Biochemist: The target is a transcriptional regulator from Alphaproteobacteria, possibly one domain of it: MTTVSTICDTLGRRAIADRVGVGLTTVSNAATSNCFPAKWYILIKAMCDEEGIECPMYLFSFVASSPVNRQQCEAVPSSEDAA

The starting minibinder is: SNVEIVNVNIGNSRKYMKEAAEDLLIAIKYADAKMLIIYVYTDSKKLFDEFRRRVEKRTDKPIEFIFIYRSLSDLLSNQ

Computed backbone of the complex, before any changes:
Amino acid sequence: MTTVSTICDTLGRRAIADRVGVGLTTVSNAATSNCFPAKWYILIKAMCDEEGIECPMYLFSFVASSPVNRQQCEAVPSSEDAA
Amino acid sequence: SNVEIVNVNIGNSRKYMKEAAEDLLIAIKYADAKMLIIYVYTDSKKLFDEFRRRVEKRTDKPIEFIFIYRSLSDLLSNQ
């Protein structure tokens, strides 16, 4: 199952931090909440493509920083069972 | 995959609706999926319709928009 944590483990948290231009703590916080900021999508997607791993859009928050973001990401229907 | 699921939470904020539309349109340019299913969480049919119009007119990617009603109370109580 692909999560923000599994993406971070595969790509490396330092590599992500360097690519998106943030500190390691910010990357760790995204992993803890299981939700990447929407503005990181193009960068994280590119990194995932380079490594040949899945980068599901439902792991990204399309809302300004909001307490609801984590629940929204975790509440995504499990429709990927066809994969 | 052929279809990806996206969650968008705009609540009752026109500002968040506009920001989400812009962020989504950027992401769409790089998504591999042939079609998106977008769940839009809001308490306003008007904001849902405006969000949909803003996105649809600026991309050719097939998208199914799903209105998920959430009252302001429900949105705030999830904290």
């Amino acid at each position: 199952m692909t999560t923000v944590s599994t993406i971070c483990d595969t790509l490396g948290r330092r590599a992500i931090a360097d690519r998106v231009g943030v500190g390691l703590t910010t990357v760790s916080n995204a992993a803890t909440s299981n939700c990447f900021p929407a503005k990181w999508y193009i960068l994280i997607k590119a990194m995932c493509d380079e490594e040949g791993i899945e980068c599901p859009m439902y792991l990204f928050s399309f809302v300004a920083s909001s307490p609801v973001n984590r629940q929204q990401c975790e509440a995504v229907p499990s429709s990927e069972d066809a994969a | 995959s052929n279809v990806e699921i996206v969650n968008v939470n705009i609540g009752n904020s026109r500002k968040y609706m506009k920001e989400a539309a812009e962020d989504l349109l950027i992401a769409i340019k790089y998504a591999d999926a042939k079609m998106l299913i977008i769940y839009v969480y809001t308490d306003s049919k008007k904001l849902f319709d405006e969000f949909r119009r803003r996105v649809e007119k600026r991309t050719d990617k097939p998208i199914e928009f799903i209105f998920i009603y959430r009252s302001l109370s429900d949105l705030l109580s999830n904290q």

Structural biologist: All structures and binding effects here are computed predictions, not laboratory measurements.

Biochemist: Do the binder changes I5F, A31T and Y39R weaken binding?

Structural biologist: No, predicted binding looks unaffected, so the starting design stays as parent. Position 5, in the first strand, hydrogen-bonds to target Tyr58 through its backbone, which Phe does as well as Ile. Loop residue Thr31 leans more on target Met57, while second-strand position 39 trades target Pro77 for Val76.

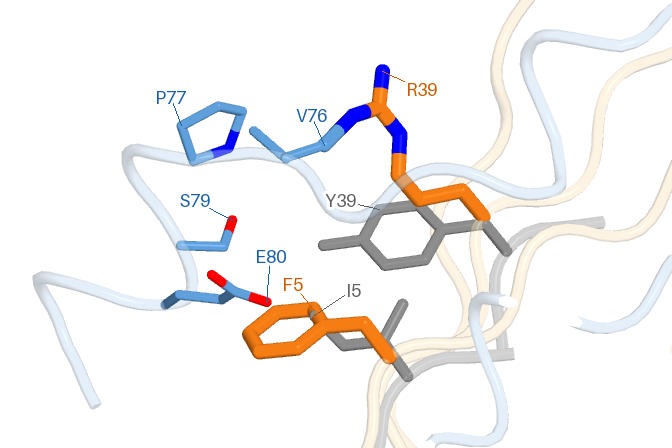
I5F and Y39R near target Val76 and Pro77, with old side chains gray, new ones orange and target residues blue. Here and below, any dashes link polar atoms that lie close in one sampled model; a bond that most other predictions lack is treated as absent in the text.

Biochemist: Give a verdict on A20L, D32S and Y41R: tighter, looser or the same?

Structural biologist: Looser, as modelled. Leu20, in the first helix, gains contact with target Phe62, Val63 and Ala64, and second-strand Arg41 only grazes the target. Loop residue 32 exchanges its salt bridge to target Lys45 for a neutral hydrogen bond, which may be the cost.

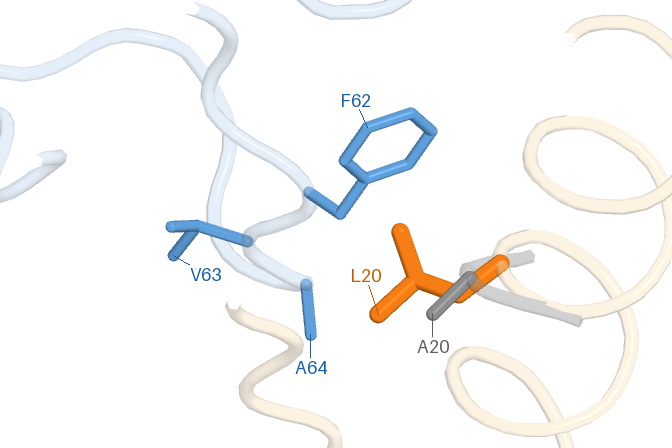
A20L beside target Phe62, Val63 and Ala64.

Biochemist: Do N7D and D23E compromise binding relative to the parent?

Structural biologist: Yes, severely, in the prediction. In the first helix, Asp23 rests against target Ala38, Lys39 and Phe62 and forms a salt bridge with that lysine. Glu keeps only the Ala38 contact, suggesting that length matters as well as charge. First-strand Asp7 also loses some glancing contacts.

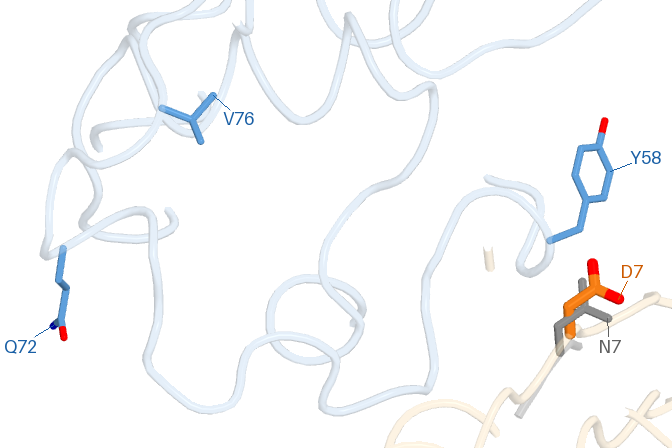
N7D near target Tyr58, Gln72 and Val76.

Biochemist: Estimate whether D23N with A27G improves, impairs or maintains binding.

Structural biologist: It likely impairs it greatly, and no reliable pose emerges. Asn23 lacks the charge that paired with target Lys39. Gly27 removes the methyl that sat against target Tyr41 and Phe62, and may loosen the first helix. Either could be responsible.

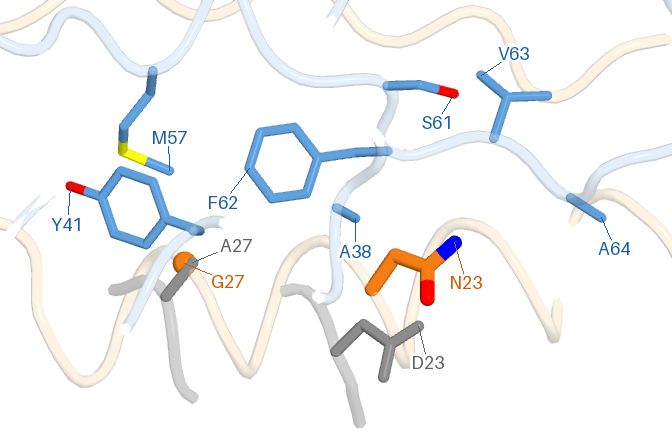
D23N and A27G with target Ala38, Tyr41 and Phe62.

Biochemist: Do I10F and A27S weaken binding?

Structural biologist: No, they are predicted to strengthen it, and this variant becomes the parent. The contacts don't explain why. First-strand Phe10 merely brushes target Val63, as Ile did, and Ser27 meets target Tyr41 and Phe62, as Ala did.

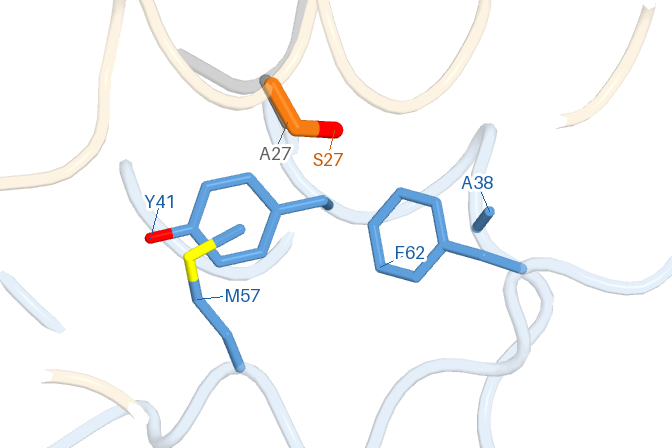
A27S among target Ala38, Tyr41, Met57 and Phe62.

Biochemist: What about V6A with A31S: tighter, looser or the same?

Structural biologist: Computed to be looser. First-strand Ala6 still touches target Met57 and Phe62, and Ser31 stays marginal. The pose shifts, bringing binder Ser27 and Leu36 onto target Met57 and taking binder Asn7 off target Gln72. Neither change can be blamed alone.

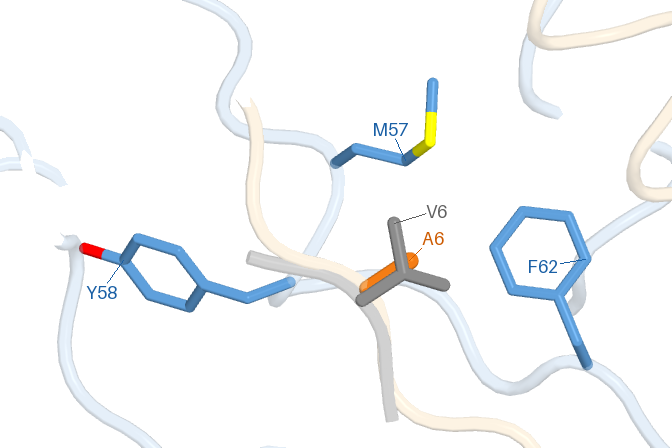
V6A beside target Met57, Tyr58 and Phe62.

Biochemist: Do N9Q, Y16E and A20V compromise binding?

Structural biologist: No, they give a predicted improvement, and all three carry forward. First-strand Gln9 adds a backbone hydrogen bond to target Phe62 and a hydrogen bond to target Gln72. Val20 fits against target Phe62, Val63 and Ala64, where Ala hardly reached, plausibly burying more nonpolar surface. In the same helix, Glu16 keeps Tyr's contact with target Ala64, and Glu19 now hydrogen-bonds to target Ser65.

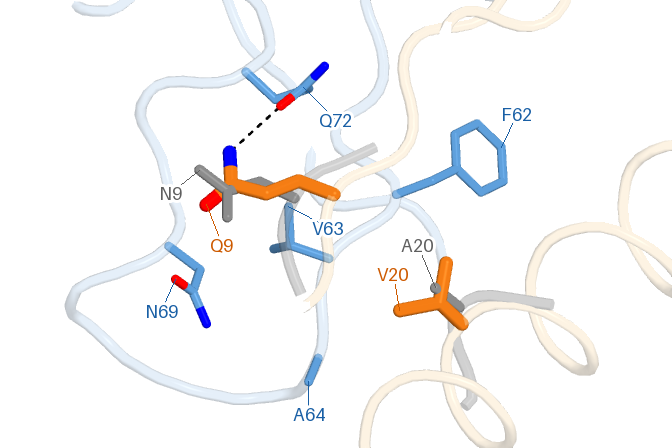
N9Q and A20V with target Phe62, Val63, Ala64 and Gln72.

Biochemist: Would you expect V6L, N7Y and Q9N to improve, impair or maintain binding?

Structural biologist: They likely impair it badly. Leu6 keeps Val's partners and Tyr7 settles on target Tyr58. The shorter Asn9 holds the backbone bond but loses target Val63 and Gln72. That loss, or extra bulk along the strand, could be responsible.

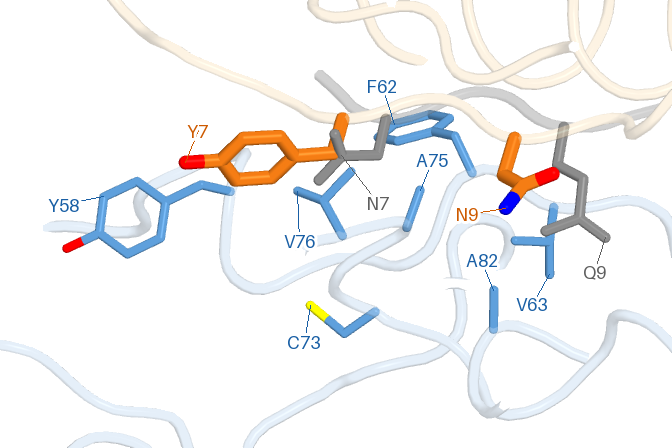
Q9N and N7Y near target Tyr58, Phe62 and Val63.

Biochemist: Do I5V and V6A weaken binding?

Structural biologist: No, modelled binding is about the same, and the parent stays. Val5 preserves the backbone bond to target Tyr58, again suggesting a tolerant position. Ala6 keeps target Met57 but lets go of Phe62.

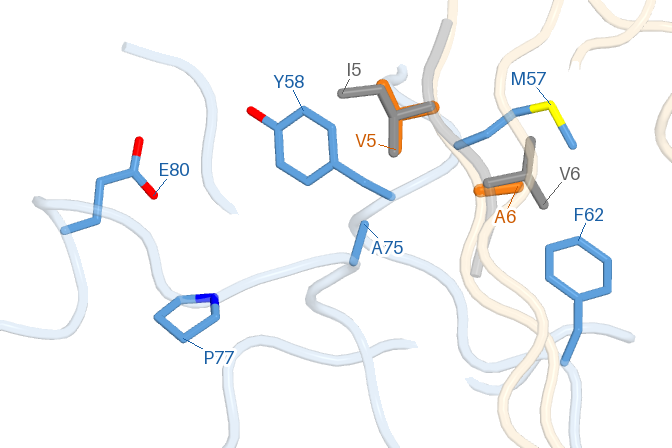
I5V and V6A near target Met57, Tyr58 and Phe62.

Biochemist: Your verdict on E4D with V6I?

Structural biologist: Looser, by prediction. First-strand Asp4, like Glu, touches target Met57 and hydrogen-bonds to its backbone, while Ile6 still meets target Met57 and Phe62. With these partners unchanged, the contacts offer no clear cause.

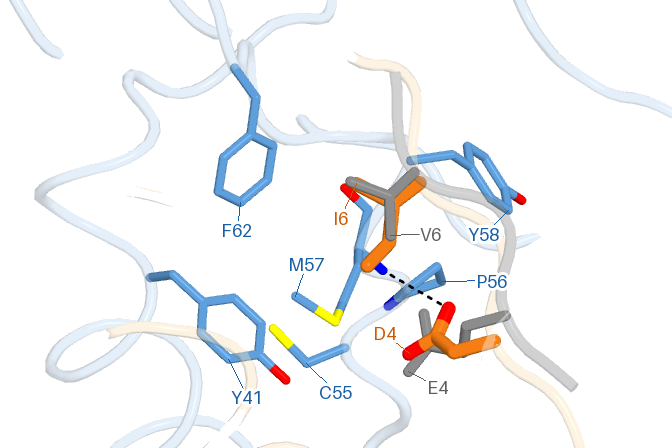
E4D and V6I around target Met57 and Phe62.

Biochemist: Do V6A and S27A compromise binding relative to the parent?

Structural biologist: No, computed binding improves, making this the new parent. Ala6 retains target Met57 and Phe62, and Ala27 adds Met57 to Tyr41 and Phe62. Binder Leu36 also reaches target Met57, and binder Glu19 gains a salt bridge to target Lys39, though binder Ile26 leaves target Ile42. V6A brought no gain in either variant with Ser27, so the two alanines may suit this nonpolar patch as a pair.

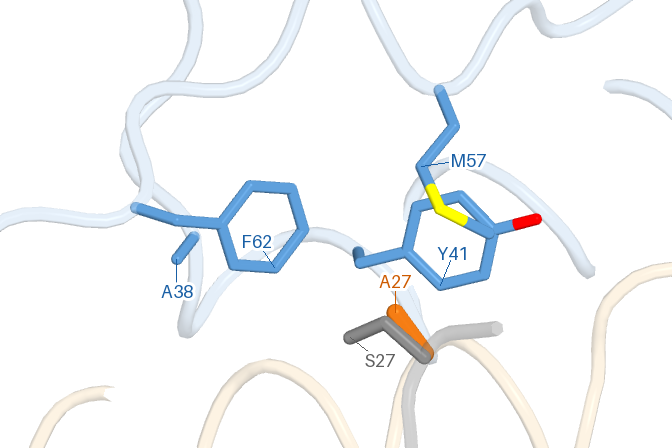
S27A facing target Tyr41, Met57 and Phe62.

Biochemist: Estimate the effect of E19W, D23N and D32R.

Structural biologist: They likely impair binding greatly. Three salt bridges vanish: those from positions 19 and 23 to target Lys39, and from 32 to target Lys45. Trp19 lies against the target but loses the hydrogen bonds to its Ser65, and Arg32 finds no lasting partner. The lysines probably need acidic neighbours.

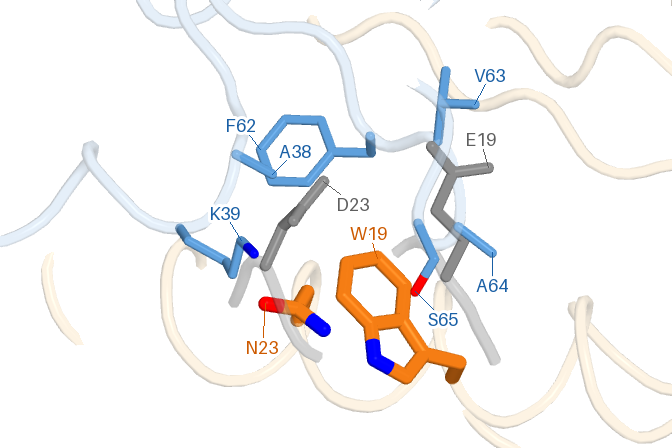
E19W and D23N near target Lys39, Ala64 and Ser65.

Biochemist: Do Q9N and V20I weaken binding?

Structural biologist: Yes, sharply, according to the prediction, even though Asn9 adds a backbone bond to target Ala64. Ile20 loses that alanine, and so does binder Glu19, which also gives up its salt bridge to target Lys39 and its bond to the target's Ser65 backbone. The larger Ile may disturb how the helix sits, though Asn9 could contribute.

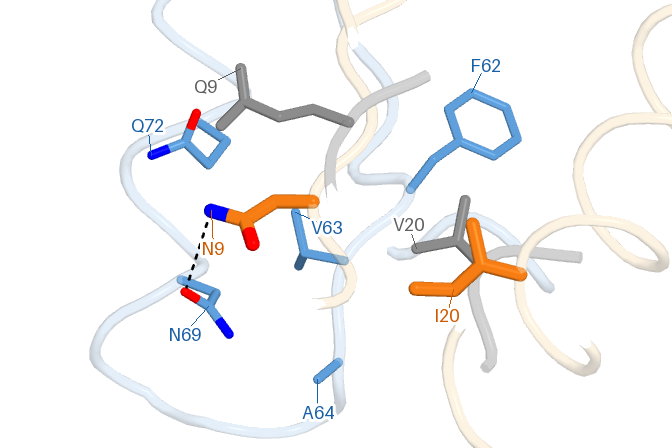
Q9N and V20I beside target Phe62, Val63 and Ala64.

Biochemist: And V20I with D23N: tighter, looser or the same?

Structural biologist: Much looser, as modelled. Ile20 keeps all of Val's partners this time, but the pose shifts and Asn23 only skims the target. Neither position 19 nor 23 now forms a salt bridge with target Lys39, a plausible cause.

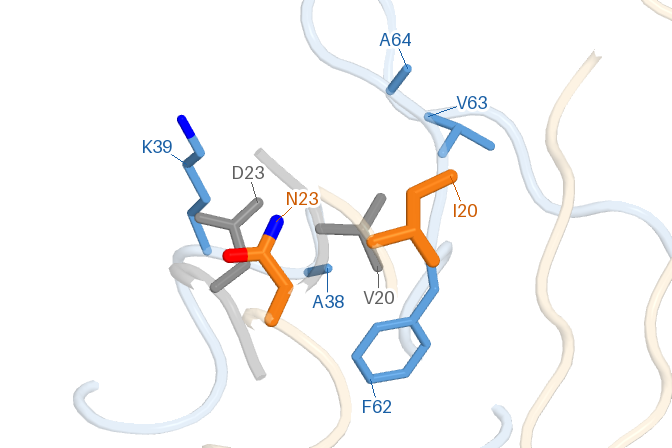
V20I and D23N near target Lys39, Phe62 and Val63.

Biochemist: Do Q9L and S77H compromise binding?

Structural biologist: No, predicted binding matches the parent, which is kept. Leu9 makes the same backbone bond to target Phe62 and contact with Val63, so Gln's amide appears dispensable. Position 77, in the third helix, has no stable target contact either way.

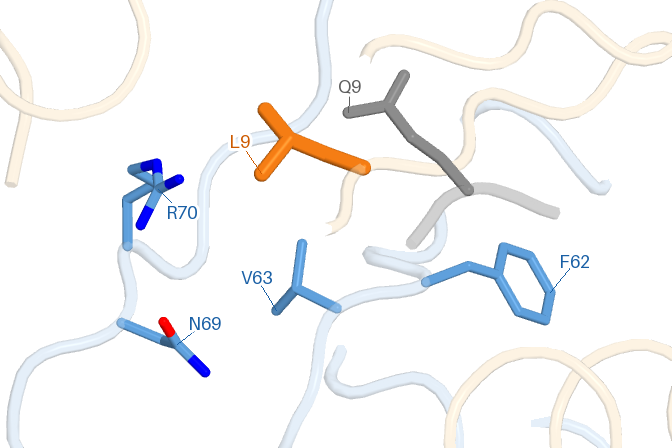
Q9L beside target Phe62 and Val63.

Biochemist: Are E16Y, K18R and S73A likely to improve, impair or maintain binding?

Structural biologist: Likely to impair it. Helix positions 18 and 73 stay clear of the target. Tyr16 gains a hydrogen bond to target Ser66, but binder Glu19 loses its links to target Lys39, Ala64 and the Ser65 backbone, which seems a poor exchange.

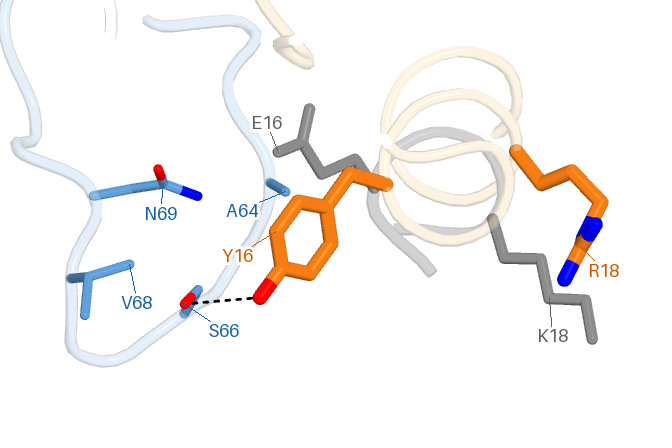
E16Y and K18R with target Ala64 and Ser66.

Biochemist: Do E16Y and D32Y weaken binding?

Structural biologist: Yes, they are predicted to. Tyr32 lies against target Lys45 and hydrogen-bonds to target Asp49, removing a clash of like charges but also the salt bridge. Tyr16 still touches target Ala64, and binder Glu19 again loses its bridge to target Lys39. The missing charge pairs probably outweigh the gains.

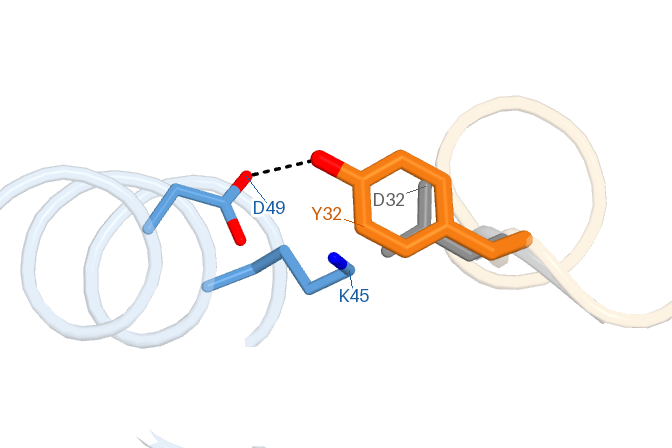
D32Y beside target Lys45 and Asp49.

Biochemist: Which design is best overall?

Structural biologist: The one carrying V6A, N9Q, I10F, Y16E and A20V, with position 27 back at Ala. Its predicted binding is far better than the starting design's, and its modelled interface is confident.

Its sequence is: SNVEIANVQFGNSRKEMKEVAEDLLIAIKYADAKMLIIYVYTDSKKLFDEFRRRVEKRTDKPIEFIFIYRSLSDLLSNQ

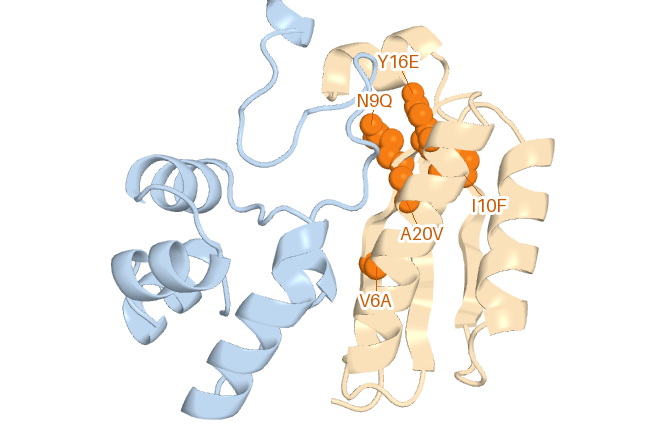
The final complex, with the target pale blue, the binder pale orange and side chains that differ from the start as orange spheres.

Biochemist: So what does this target want from a binder?

Structural biologist: The predictions favor a strand that bonds through its backbone to target Tyr58 and Phe62, from binder positions 5 and 9. Position 5 accepts Ile, Val or Phe, and position 9 Gln or Leu, while binder Glu4 holds the backbone of target Met57. Around target Tyr41, Met57 and Phe62 to Ala64, they favor compact nonpolar binder residues, Ala6, Val20 and Ala27, supported by Leu24 and Leu36. They also favor acids facing the target's lysines: binder Glu19 and Asp23 for Lys39, and Asp32 for Lys45.

Most cautions come from combined changes, so they are inferences. Above all, avoid replacing binder Asp23, even with Glu or Asn. Be wary of losing the other acids, of anything larger than Val at 6 or 20, and of returning to Asn9 or Tyr16. In these predictions, extra contact does not make up for a lost salt bridge.